# Shaping a minibinder against a Peptostreptococcaceae metal-binding protein

A phenylalanine on a target helix sat at the centre of this site, between charged residues and a loop bearing a histidine and a second phenylalanine. The target was a metal-binding protein from Peptostreptococcaceae, possibly just one domain of it. All structures and binding effects here were computed, not measured in a laboratory.

Target: MHSILDISKKYNIDAHVIKVDDIVVENRVYLKCAYGCKDFGKRLNCPPNIISIDEFRKILKEYEKALILIEKCNISENSDINDSWDILRKESFKKMIQIEKAAFNQGYHFAHLLRAGSCNECEKCEDICKKPHLRRFSPESVGINLTKTLKNISIEIDYKDTNKINIIGILLLY

Starting binder: VKLRRSKGRLTPAEEREVVREYGGRIDAAESVAEARAILLEVLRETDSPYVDVALGKAYSWFLIDNPELAAQQ

Predicted structure:
Amino acid sequence: MHSILDISKKYNIDAHVIKVDDIVVENRVYLKCAYGCKDFGKRLNCPPNIISIDEFRKILKEYEKALILIEKCNISENSDINDSWDILRKESFKKMIQIEKAAFNQGYHFAHLLRAGSCNECEKCEDICKKPHLRRFSPESVGINLTKTLKNISIEIDYKDTNKINIIGILLLY
Amino acid sequence: VKLRRSKGRLTPAEEREVVREYGGRIDAAESVAEARAILLEVLRETDSPYVDVALGKAYSWFLIDNPELAAQQ
């Protein structure tokens, strides 16, 4: 555990140890993906191309602890917010996957990262994933209500600061 | 290390030892073909879902750490 938190600190990523019981899963989060995401059905890490929310609930029961990983990124006022989001979350994913690897190297052999947002490792998805080693579901895609989950652990995100992007991942640990 | 028992399943300690040894061999591989061959040897020989998942992840990190080799897939 200690070396995992040290690596997260090295990347300037806040890591919060939580109980899996603090993670809120709701079926209605599917509506956010279906109506609110342009990548719905287009990426192999997005609904309906992924496991069901009920299947994820069963997987989650096999865990006890997770890390909430938060990278707070500043953006330029002159930058396109959508382009900044895509660049920053891809770079953040490279760091978070190394935190997942560090957990594995410490004996957490089932450690598994839920990444921020739809997969953007390829220009577009084909019928079969070309990079299955990088395929990670997002918290929302598997039914996690991030707002309620963060509230359960008393983490506040200042959504009013338009000069910051918060990139949030969840590392299922053990 | 022993990949299977003649009777019964691997103990948790034996499973971790297999993962440590074969994970090290995957990490040290010099090609995708070598890393895959090591993974497949284990998948054929064990009856441990724990070992299968853990070494599948080790193979995934080999690909992540060696993107030039992975791009040749």

The 73-residue binder laid its third helix across that phenylalanine, F104. Below, residues numbered above 73 belong to the target and all others to the binder. Each design was built from the current lead and compared with it.

## A58L + S60E + L63A

In the starting binder, A58 rested on the target's F104, while S60 and L63 touched H133. Per the model, these substitutions probably impaired recognition severely. No reliable pose emerged. Leucine may have crowded F104, or the other changes may have disturbed packing around H133.

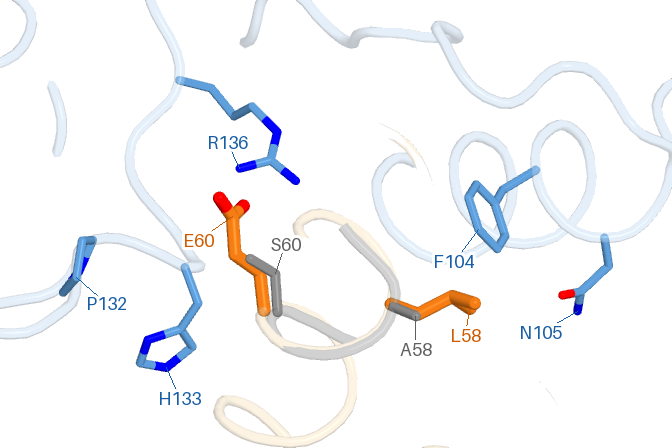
S60E and A58L overlaid on the starting pose near F104 and H133, with old side chains gray, new ones orange and target residues blue. Here and below, any dashes link polar atoms that lie close in one sampled model; the text goes by what most predictions agree on, which may be fewer bonds.

## K7G + V53I + W61Y

Loop residue K7 had no lasting contact, V53 touched F110, and W61 lay against E100, K101 and F104. With these substitutions, the modelled binder held the target far more firmly and became the current lead. I53 still touched F110. Y61 kept the tryptophan's packing and added a hydrogen bond to E100, suggesting that a hydroxyl-tipped ring suited this partly charged surface. Elsewhere, D27 gained a salt bridge to K101, and D65 a hydrogen bond to Q98.

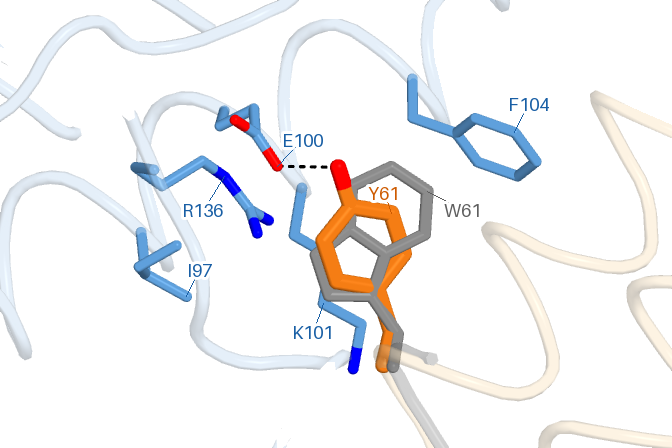
W61Y beside the target's E100, K101 and F104.

## G7S + Y50A + A58N

G7 was clear of the target, Y50 packed against H109 and F110 and hydrogen-bonded to H109, and A58 touched F104. Introducing these substitutions sharply lowered predicted affinity. N58 still met F104, but A50 reached nothing, and the V19–H109 and D27–K101 contacts disappeared. Removing the ring plausibly loosened the hold on the target's loop.

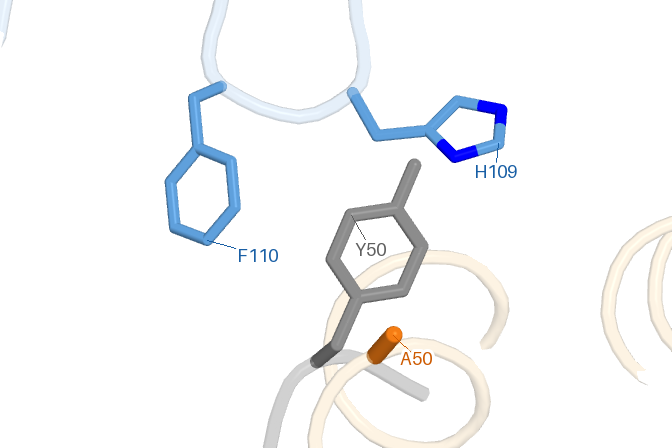
Y50A beside the target's H109 and F110.

## R16H + L63Q + I64T

R16 grazed H109, L63 touched H133, and I64 nestled among I97, H133 and L134. When these were replaced, the predicted complex was hardly different. H16 packed against H109, Q63 kept H133, and T64 retained I97 and L134. Threonine, branched like isoleucine, may have preserved enough of the fit.

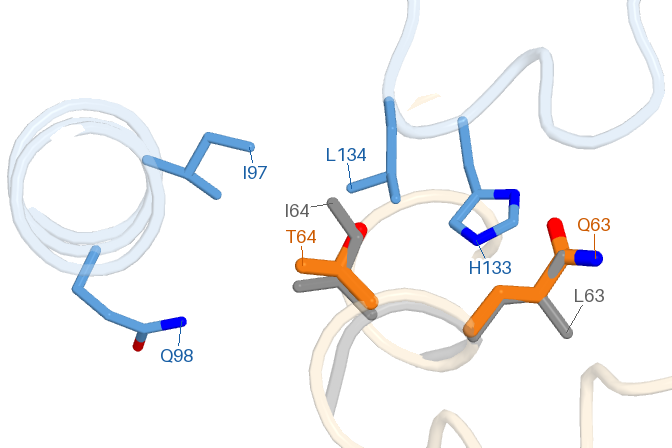
I64T and L63Q near the target's I97, H133 and L134.

## R16N + P67D + E68L

R16 brushed H109, while P67 and E68, in the fourth helix, had no stable target partners. Carrying these substitutions, the binder was greatly impaired in predicted binding. N16 still brushed H109, D67 hydrogen-bonded to H133, and L68 touched K94. Those added contacts did not explain the decline.

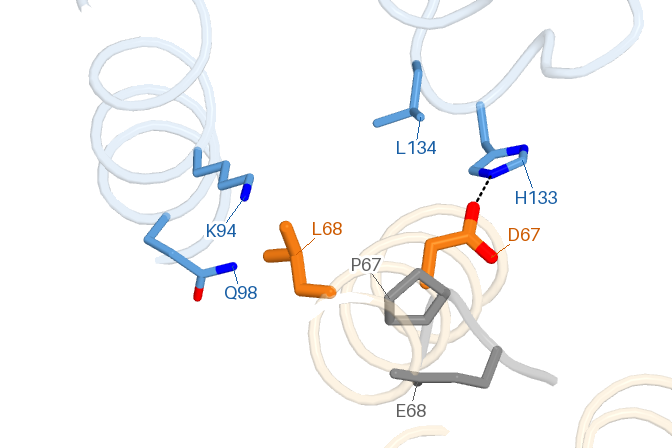
E68L and P67D near the target's K94 and H133, with the old binder overlaid on the new pose.

## E30R + I53V + I64V

E30 made no steady contact, I53 met F110, and I64 touched I97, H133 and L134. With these substitutions, the binder was predicted to grip about the same. R30 stayed free, V53 kept F110, and V64 lost only L134. Both packing positions apparently tolerated a smaller branched side chain.

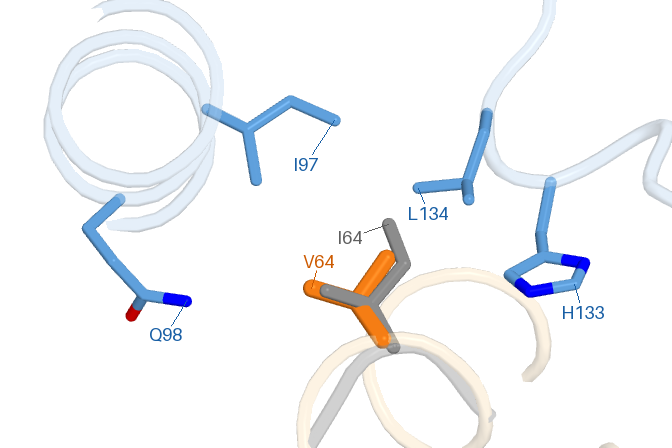
I64V among the target's I97, H133 and L134.

## G7K + T11S + I53V

G7 and T11 lay in a loop without lasting target contact, and I53 touched F110. Per the model, these substitutions probably left recognition intact, and their contacts were unchanged. Reversing both K7G and V53I at no evident cost pointed to W61Y as the source of the earlier gain.

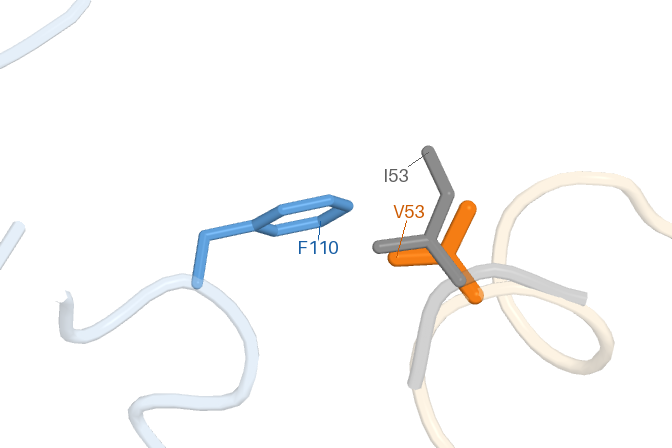
I53V against the target's F110.

## R16Q + S60E + I64N

R16 skimmed H109, S60 touched H133, and I64 sat on the patch formed by I97, H133 and L134. With these substitutions, the modelled binder held the target much less firmly. Q16 only skimmed G107 and H109, E60 still met H133, and N64 lost I97. Asparagine may have suited that greasy patch poorly, though S60E had also appeared in an earlier steep decline.

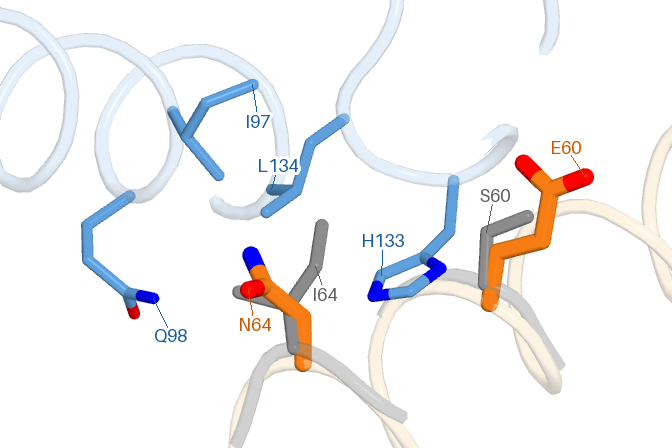
I64N and S60E near the target's I97, H133 and L134.

## Y50H + Y61F + L63Y

Y50 and Y61 combined ring packing with hydrogen bonds to H109 and E100 respectively, while L63 touched H133. Introducing these substitutions lowered predicted affinity. H50 kept its bond but lost F110, F61 packed without bonding to E100, and Y63 retained H133. K57 traded H109 for a salt bridge with E100, close to the like-charged R136. Losing either tyrosine could have contributed.

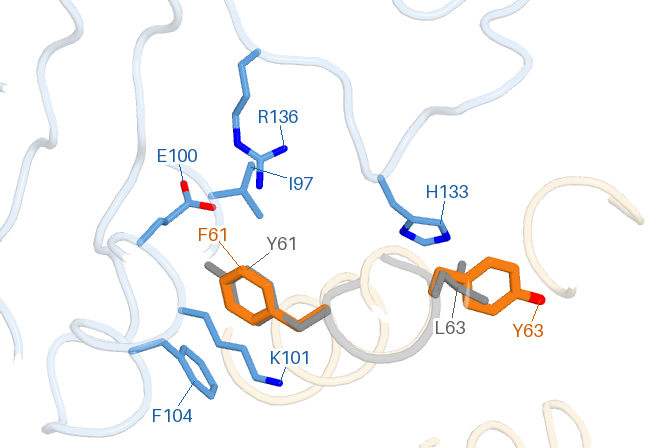
Y61F and L63Y near the target's E100, F104 and H133.

## I53V + L55M + L63I

I53 touched F110, L55 had no steady target contact, and L63 met H133. When these were replaced, the predicted complex was tighter, and this design became the current lead. The substituted positions kept their contact patterns, while R16 settled against H109 and V19 reached F104. Since I53V had appeared in neutral designs, L55M or L63I may have adjusted how the helices sat.

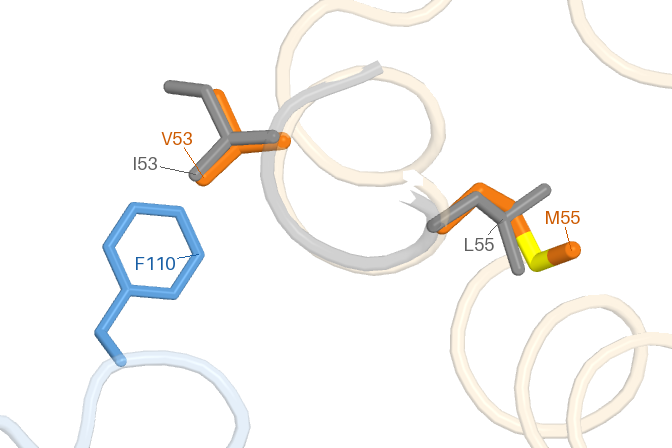
I53V and L55M, with the target's F110.

## V19Y + S60T + I64H

In the new lead, V19 touched F104 and H109, S60 hydrogen-bonded to the H133 backbone, and I64 met I97, H133 and L134. Carrying these substitutions, the binder was severely impaired in predicted binding. The model could not place it with confidence. All the replacements were larger, so crowding was a plausible cause.

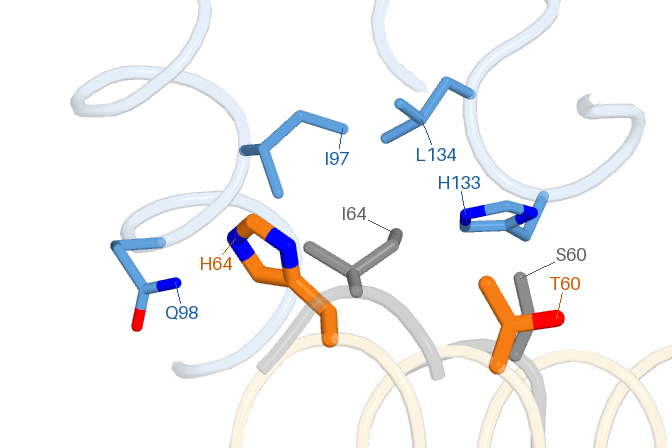
I64H and S60T near the target's I97, H133 and L134.

## Y50I + I63S + I64W

Y50 held H109 and F110, while I63 and I64 covered the H133 end of the site. With these substitutions, the binder was expected to grip far worse. No dependable pose was found. Isoleucine could not supply tyrosine's hydrogen bond, and tryptophan may have been too bulky, so both ends possibly suffered.

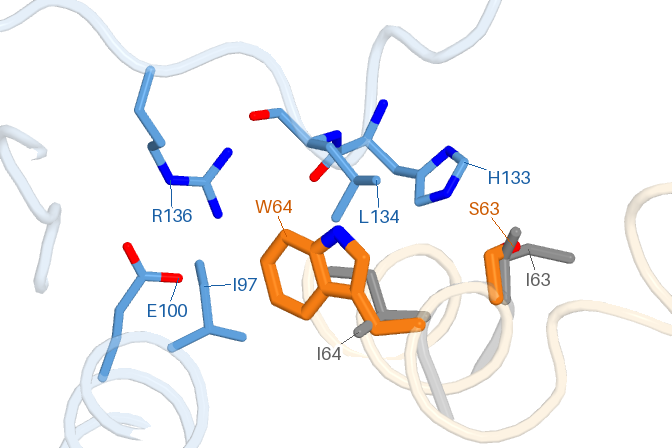
I64W and I63S near the target's I97, H133 and L134.

## R16I + I64M + D65P

R16 packed against H109, and I64 against I97, H133 and L134. D65 hydrogen-bonded to Q98 and paired with K101. Per the model, these substitutions probably impaired recognition greatly. M64 kept isoleucine's partners, but I16 only grazed H109 and P65 lost both polar links. Proline, lacking a backbone amide hydrogen, may also have distorted the helix.

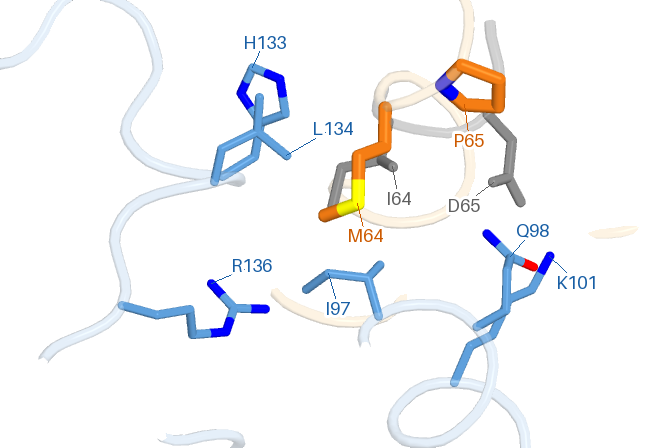
I64M and D65P near the target's I97, Q98 and K101.

## Y50T + A54D + S60A

Y50 bonded to H109, A54 fitted against F104 and H109, and S60 bonded to the H133 backbone. With these substitutions, the modelled binder held the target far less firmly. Its placement was uncertain. Aspartate may have buried a charge against the rings, while the other substitutions removed the groups that had made both hydrogen bonds.

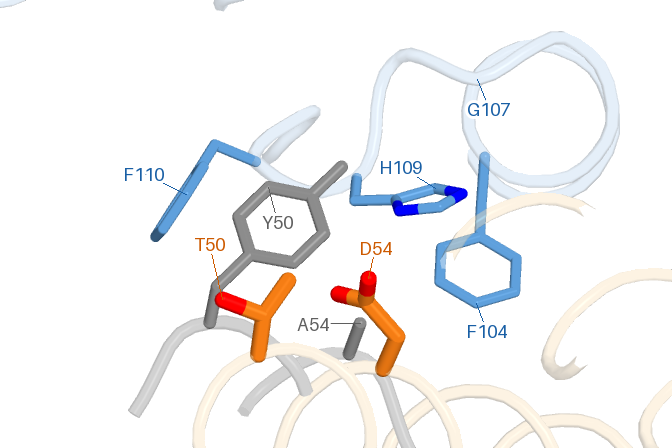
A54D and Y50T near the target's F104, H109 and F110.

## R16M + Y50R + D65S

R16 and Y50 both met H109, Y50 also covered F110, and D65 engaged Q98 and K101. Introducing these substitutions lowered predicted affinity steeply. M16 kept H109, but R50 merely brushed the target's loop, S65 scarcely reached K101, and V19 left F104. Neither flexible arginine nor uncharged serine seemed able to do its predecessor's job.

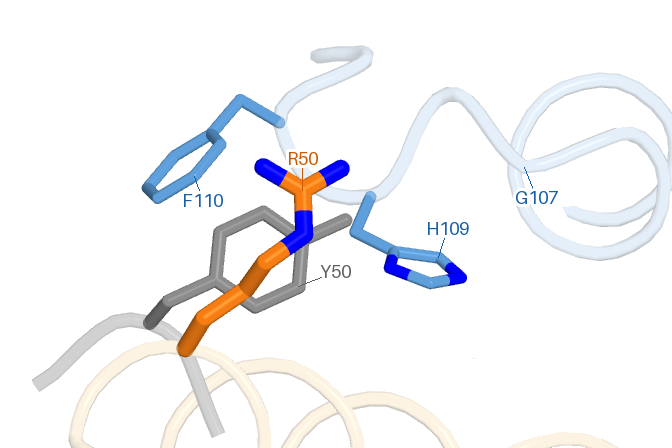
Y50R beside the target's G107, H109 and F110.

## D27E + A54K + S60T

D27 paired with K101, A54 sat against F104 and H109, and S60 bonded to the H133 backbone. When these were replaced, the predicted complex was much weaker, with no trustworthy pose. Lysine may not have fitted alanine's small space, although S60T had also featured in an earlier design without a reliable pose.

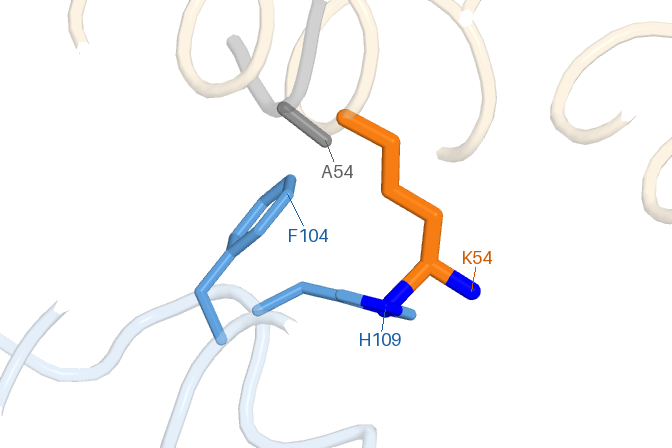
A54K beside the target's F104 and H109.

## R16K + Y50Q + K57R

R16 touched H109, Y50 held H109 and F110, and K57 lay across F104 and H109 while bonding to the A111 backbone. Carrying these substitutions, the binder was impaired in predicted binding. K16 and Q50 made only glancing contacts. R57 kept F104 and A111 and paired with E100, but left H109 and approached the positive R136. The salt bridge apparently could not offset the losses around H109.

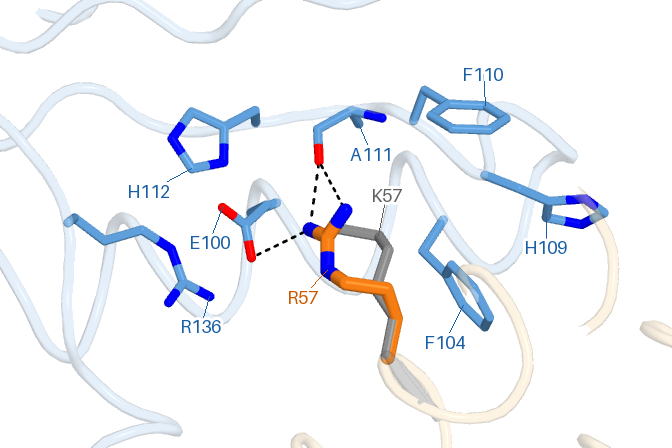
K57R among the target's E100, F104, A111 and R136.

## What the target wants from a binder

The best design came from I53V + L55M + L63I and differed from the start by K7G + L55M + W61Y + L63I. It was predicted to bind far better than the start, with a confidently modelled interface.

Final binder: VKLRRSGGRLTPAEEREVVREYGGRIDAAESVAEARAILLEVLRETDSPYVDVAMGKAYSYFIIDNPELAAQQ

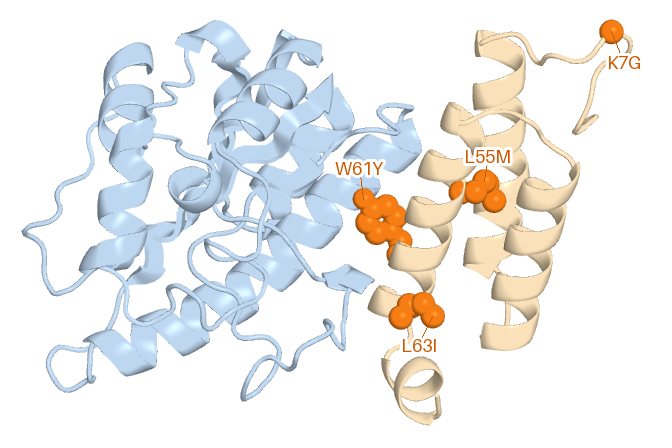
The final complex, with the target pale blue, the binder pale orange and side chains that differ from the start as orange spheres.

The predictions favored two binder tyrosines that both packed and hydrogen-bonded: Y61 at the target's E100, K101 and F104, and Y50 at H109 and F110. Y61 had the clearest support, and every design replacing Y50 fared worse. Between them, the model favored small A54 and A58 against F104, valine or isoleucine at 53, and K57 reaching the A111 backbone. From the first helix, R16 and V19 added packing around H109.

At the other end, the predictions favored serine at 60 beside the H133 backbone and a compact, branched residue at 64 against I97. Position 63 was more permissive, with isoleucine in the best design. Acidic D27 and D65 complemented the target's K101.

The predictions argued against bulk or charge at 54, larger residues at 58, rings at 64, replacing S60, and losing the acid at 65. Because these substitutions always came in groups, each warning remained an inference.